Mutations in a minibinder against a Pseudomonas RHS repeat domain-containing protein

The starting design was a 63-residue helical minibinder set against the strands of a Pseudomonas RHS repeat domain-containing protein. All structures and binding effects here were predicted by computation, without experimental measurement.

Target sequence: GGAKRYRYDDLGRQIAREDEQGALTQYQWDSVGRLIRIVLPGGATREYSYNPYGKITAERDERGHVTRYEYADGLHLISRRLNADGTQVNYRYDNARLLLTEIENEVGETYRLNYHPNGLIQQEIG

Starting design: MTYAERLQKILDDLQKYHKKNPNSSLAKLIIKIIESELKYYPDIDDEQLLESFEKIAKFIMSQ

The two are predicted to dock like this:
Amino acid sequence: GGAKRYRYDDLGRQIAREDEQGALTQYQWDSVGRLIRIVLPGGATREYSYNPYGKITAERDERGHVTRYEYADGLHLISRRLNADGTQVNYRYDNARLLLTEIENEVGETYRLNYHPNGLIQQEIG
Amino acid sequence: MTYAERLQKILDDLQKYHKKNPNSSLAKLIIKIIESELKYYPDIDDEQLLESFEKIAKFIMSQ
């Protein structure tokens, strides 16, 4: 067994890691410090995209499958996940209180929630 | 705790509850949604969605 080894860029961000077996993992960062790409041992990659607020909008896994994420207008609230297989999950919110009011799952089943004025769940409407 | 660790904790609690309450269709549905989130969601802070799952889990387990 060898030793673990690490490399860093001039800003102190990790750009490479080598495990005790010599397996090399590499990391790429954008100009504002967000991780955009991982190169795994063997050369396969994982990739990430972001919106202007720093929230992930896409992830490509090492097999090339892409998951995408959407957010409610002007908010940091996830509103949709688009899975690589073409299915999706949707979330809806009460904009005034930012409470989750509806979930639609990958098979189209919808769960709706109502709330008391104090924010506790009143009932579900399936 | 990370986002994923917090979400896993909610999942664990709901699974314990569902084992004792197998007829809770909401628990079953929310468990599957959280499992899907953990599978596809990278380690990103989405505090509002997490808080929503915490509220839902508390509601379910109070039944």

The binder's second helix ran from target Y111 and I103 to a polar patch around target R81, which was met by binder S36, E37 and Y40. The following loop lay by target K55, I56 and Y69. The third helix rested on a largely hydrophobic stretch of the target, including I78, Y91, L100 and I121.

The first mutant, I44→Y in the binder's loop, was predicted to stabilize the complex. Both side chains lay against target I56, so the larger ring may simply have covered that hydrophobic spot better. The mutation was kept.

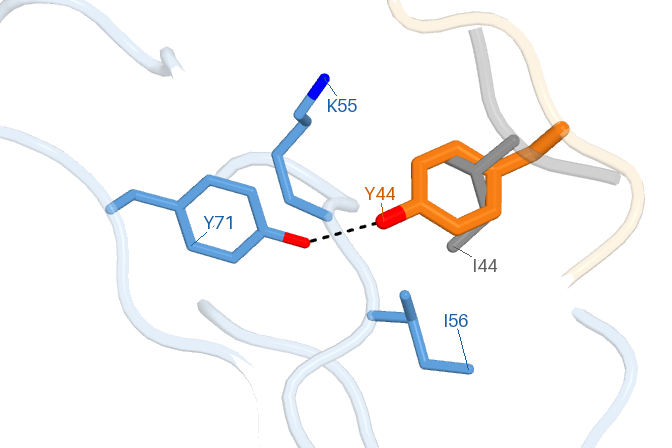
I44→Y near target K55, I56 and Y71, with the old side chain gray, the new one orange and target residues blue. Only one of the repeated predictions is pictured each time, with dashes for its possible hydrogen bonds; the text counts only contacts that most of the models share.

With E37→K in the second helix, predicted binding was greatly reduced. The glutamate had formed a salt bridge with target R81 and a hydrogen bond with target Y91. The mutant could not be placed reliably, plausibly because lysine brought a positive charge up to the arginine.

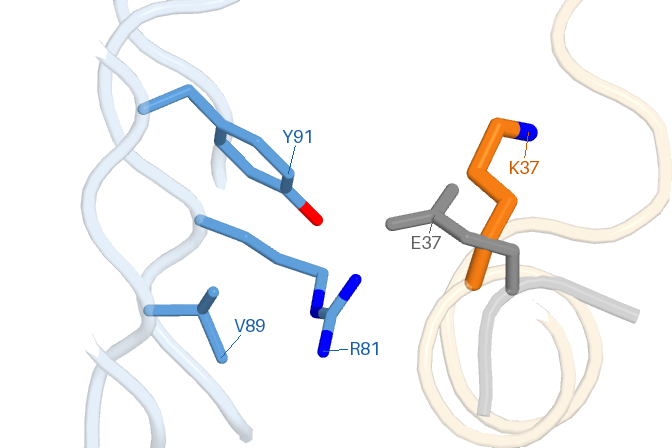
E37→K beside target R81, V89 and Y91.

S36→Y was expected to give a much weaker binder. Serine had hydrogen-bonded to target R81 and E106, and no dependable binding arrangement emerged with tyrosine. The ring was probably too bulky for this polar site.

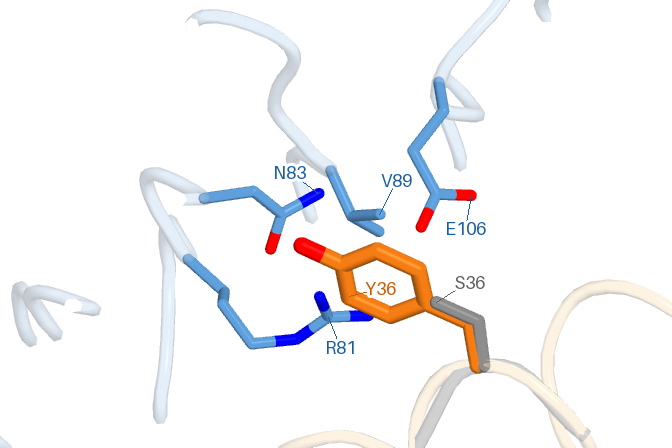
S36→Y overlaid on the earlier design's pose, near target R81, N83 and E106.

F59→A, in the third helix, was predicted to destabilize the complex severely. Phenylalanine had rested on target I121, a hydrophobic contact that a methyl group was unlikely to replace. The mutant's position on the target was uncertain.

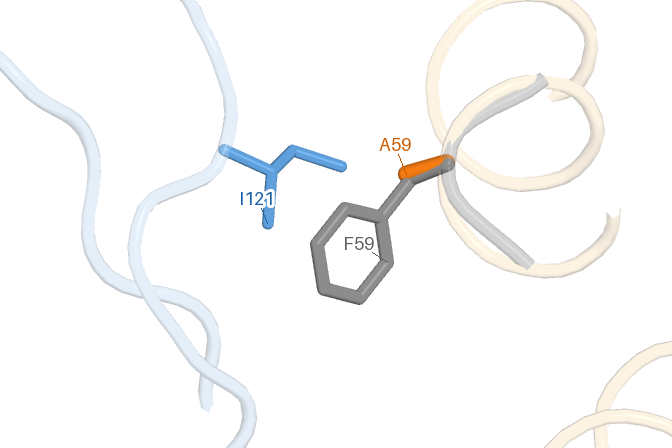
F59→A overlaid on the earlier design's pose, beside target I121.

Predicted binding was reduced by E37→Q, and the model settled on no clear placement. Glutamine has nearly the shape of glutamate and can still hydrogen-bond, which suggested that a side chain of this size needed its charge to pair well with target R81.

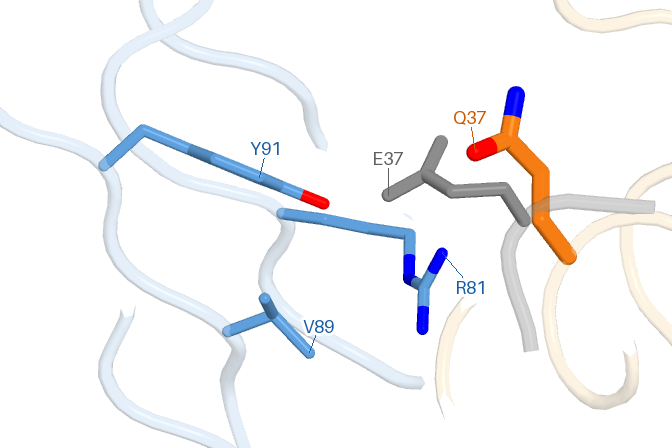
E37→Q with target R81, V89 and Y91.

The I56→Y mutant was expected to bind far more weakly. The binder's isoleucine had nestled against target L113 and I121, where a long ring with a polar tip may not have fitted. No trustworthy model of the complex was available to check this.

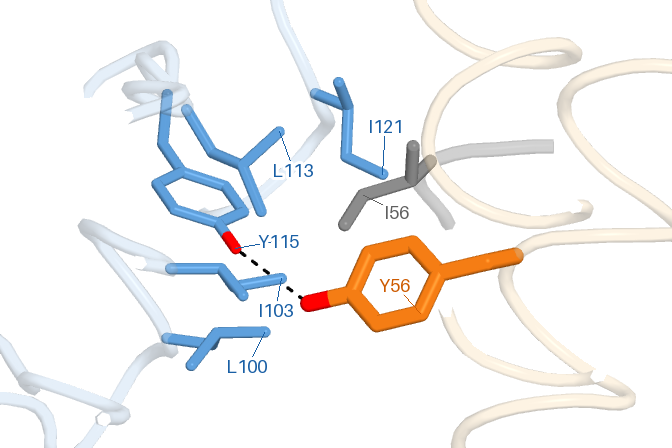
Binder I56→Y among target L100, I103, L113, Y115 and I121.

Y41→G improved predicted binding. The tyrosine had only grazed target Y69, and glycine made little contact itself, but its neighbours shifted. Binder D43 gained a salt bridge with target R46. Binder Y40 moved its backbone hydrogen bond from target Y69 to T67 and added a hydrogen bond to target D85, while binder I33 lost touch with target Y91. Glycine's flexibility may have let the loop settle, and it joined Y44 in the best design so far.

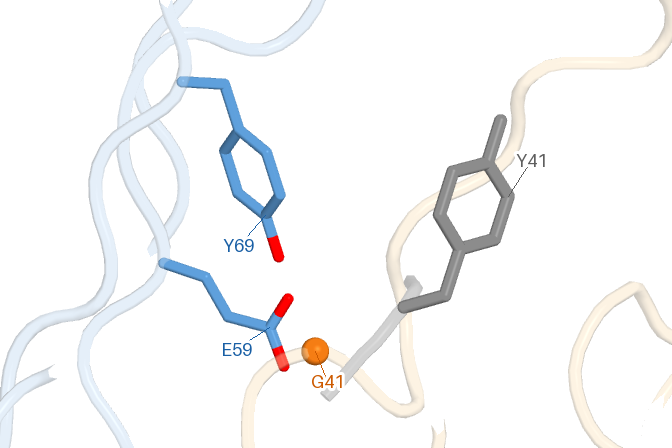
Y41→G near target E59 and Y69.

D43→F was predicted to destabilize the complex. Despite lying close to the like charge of target E59, aspartate had bonded to that residue through the backbone, as well as to target R46 and Y48. Phenylalanine merely brushed target I56, and binder Y40 lost its hydrogen bonds to target T67 and D85. Losing this polar network was the likely cost.

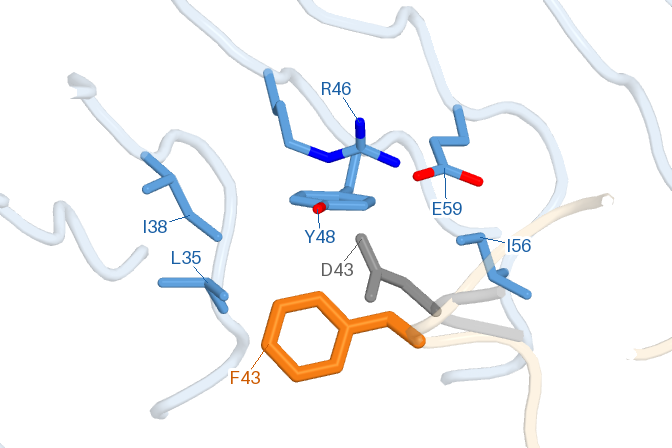
D43→F with target R46, Y48, I56 and E59.

A much weaker binder was expected from F59→I, whose placement was unresolved. The ring had by now been lying on target I121 and Q123. Taken with the alanine mutant, this suggested that hydrophobicity alone was insufficient and that the ring's reach or flat face mattered.

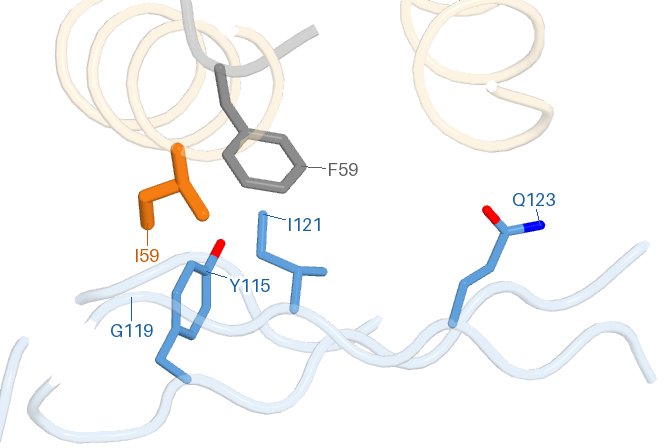
F59→I near target Y115, G119, I121 and Q123.

E37→W left predicted binding essentially unchanged. The salt bridge disappeared, but tryptophan kept a hydrogen bond to target Y91 and spread over target Y69, I78, R81 and Y91. This broad packing apparently compensated for the missing charge, as lysine and glutamine had not. Glutamate was retained.

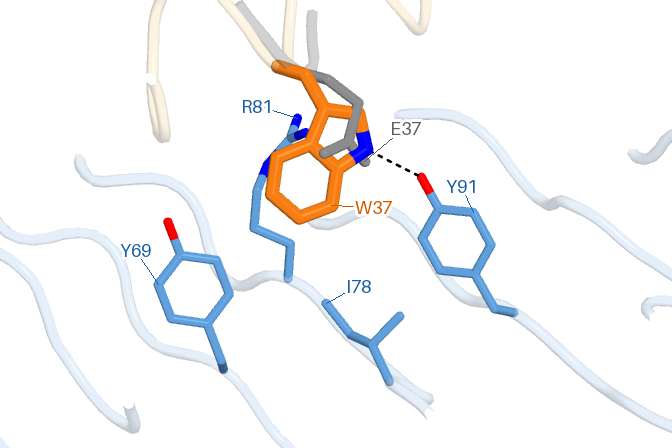
E37→W against target Y69, I78, R81 and Y91.

For L49→I, predicted binding fell sharply. Leucine had sat against target I78 and Y91, whereas the mutant gave no credible docked structure. Isoleucine is the same size but branches next to the backbone, which may have suited neither this site nor the third helix.

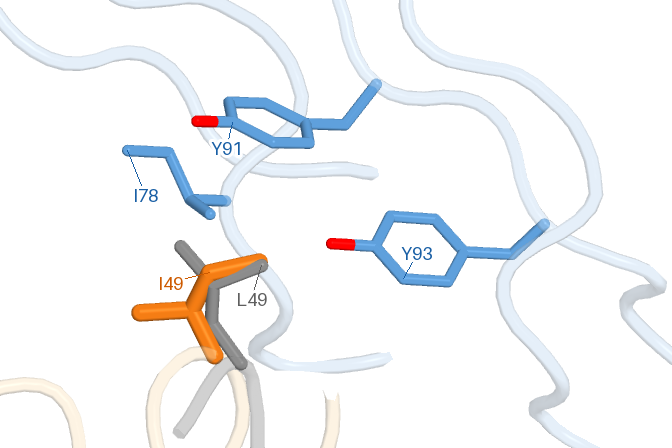
L49→I beside target I78, Y91 and Y93.

L26→P was predicted to stabilize the complex greatly. Leucine had no consistent target contact at this stage, while proline lay against target E124. Binder L29, I30 and F53 gained packing on target E109, Y111 and I103, respectively. Meanwhile binder L49 left target I78, and binder I56 left target L113 and I121. Proline is often tolerated near the start of a helix and may have reseated this one, though the mixed contact changes did not explain so large a gain. The mutation was carried forward.

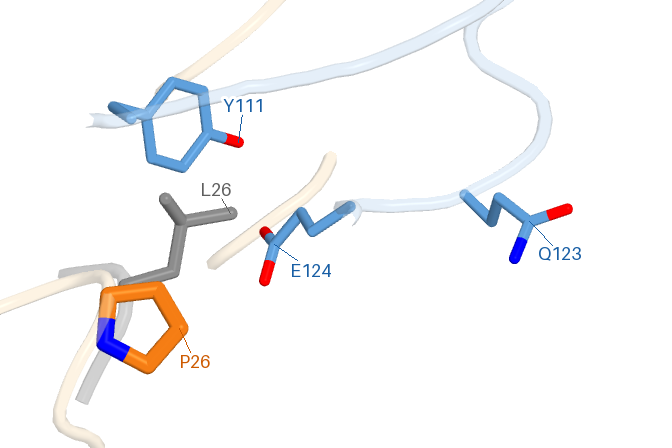
L26→P near target Y111, Q123 and E124.

The G41→N mutant was expected to be a weaker binder. Asparagine packed against target Y69 and hydrogen-bonded to it, but binder Y40 lost packing on target D85 and binder D43 lost its backbone bond to target E59. As with tyrosine, a side chain here seemed to hinder the neighbouring residues.

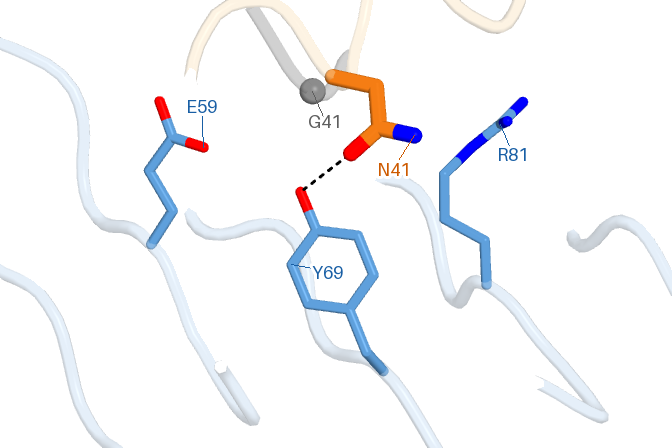
G41→N with target E59, Y69 and R81.

K55→A made no real difference to predicted binding. The binder's lysine had only skimmed target G119 and I121, so there was probably little to lose. Alanine still skimmed I121, and binder I56 regained contact with target L113. The mutation was not kept.

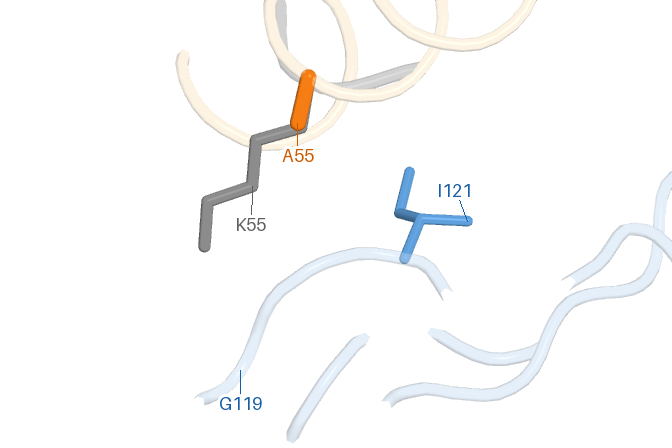
Binder K55→A near target G119 and I121.

Predicted binding dropped steeply with I33→W. Tryptophan lay on target I103 just as isoleucine had, and binder I56 picked up target L113, so the contacts offered no explanation. Crowding by the larger ring was one possibility.

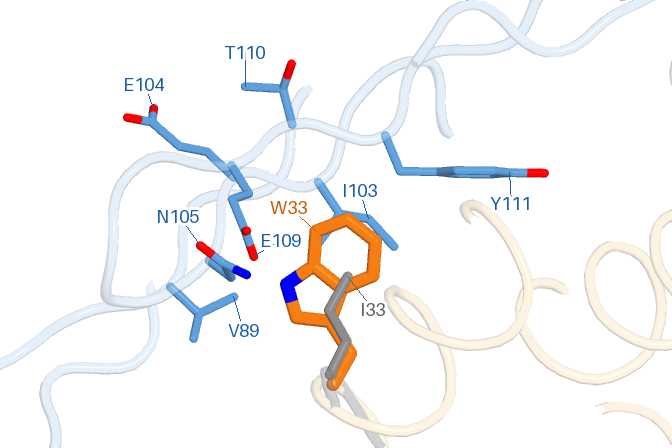
I33→W among target V89, I103, N105, E109 and Y111.

Y40→S was predicted to be strongly destabilizing and left the binding mode in doubt. Tyrosine had stretched across target R81, N83 and D85, hydrogen-bonding to D85 and, through the backbone, to target T67. Serine retained a hydroxyl but presumably lacked the reach and surface to do the same.

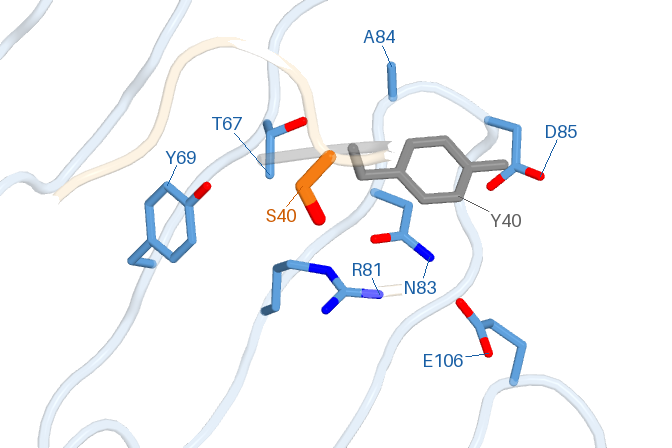
Y40→S overlaid on the earlier design's pose, near target T67, R81, N83 and D85.

I33→A was expected to make a far weaker binder. Alanine hardly reached target I103. Binder P26 and L29 found extra packing, but binder Y40 lost packing on target D85 and shifted its backbone bond back to target Y69, and binder D43 lost packing on target Y48. Together with the tryptophan result, this pointed to a site suited to a medium-sized hydrophobic group.

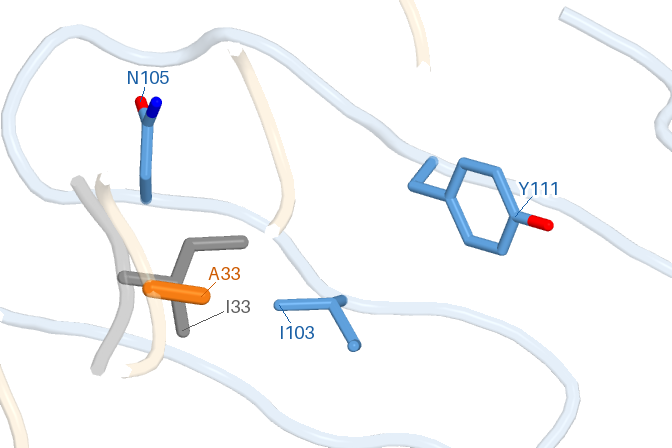
I33→A beside target I103, N105 and Y111.

With Y44→V, predicted binding stayed about level. Valine kept the packing on target I56 and Y69 and gave up target I78. A new backbone hydrogen bond to target E59, and packing of binder Y40 on target T67, may have offset that loss. Tyrosine stayed.

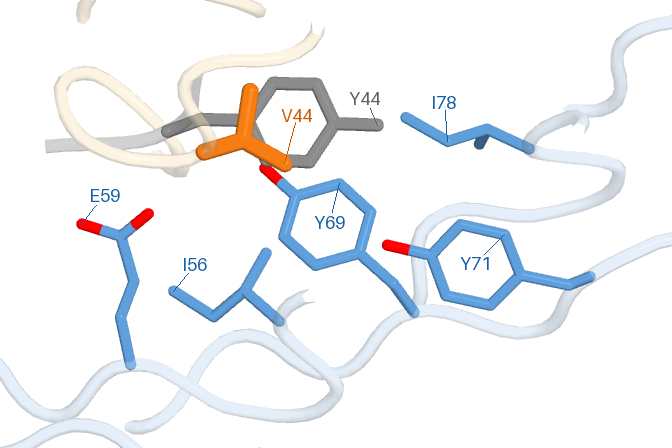
Y44→V with target I56, E59, Y69, Y71 and I78.

The best design overall was L26→P + Y41→G + I44→Y. It had a confidently modelled interface and was expected to be a much stronger binder than the starting design.

Final design: MTYAERLQKILDDLQKYHKKNPNSSPAKLIIKIIESELKYGPDYDDEQLLESFEKIAKFIMSQ

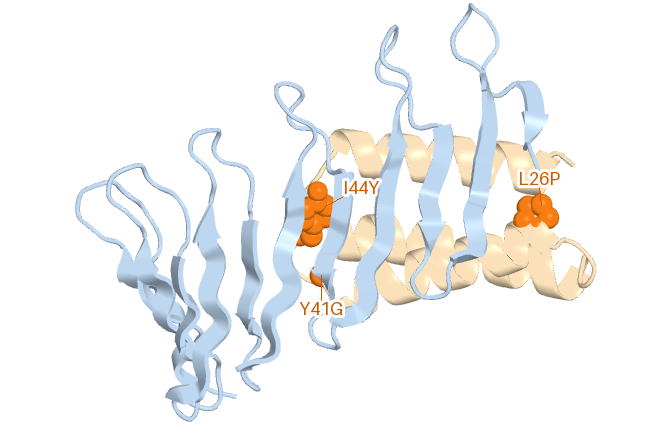
The final complex, with the target pale blue, the binder pale orange and side chains that differ from the start as orange spheres.

Around target R81, the predictions favored a small polar serine at binder position 36, tyrosine at 40, and either a glutamate or a broadly packing tryptophan at 37. In the loop they favored glycine at 41, aspartate at 43 facing target R46 and Y48, and a hydrophobic side chain at 44 over target I56, where valine matched tyrosine. Along the hydrophobic stretch they favored isoleucine at 33 on target I103, leucine at 49 on target Y91, isoleucine at 56, and phenylalanine at 59 on target I121. Proline at 26 gave the largest predicted gain, while the lysine at 55 appeared dispensable.

The predictions argued against lysine or glutamine at 37, large rings at 33, 36 and 56, smaller side chains at 33, 40 and 59, phenylalanine at 43, and even the modest change to isoleucine at 49.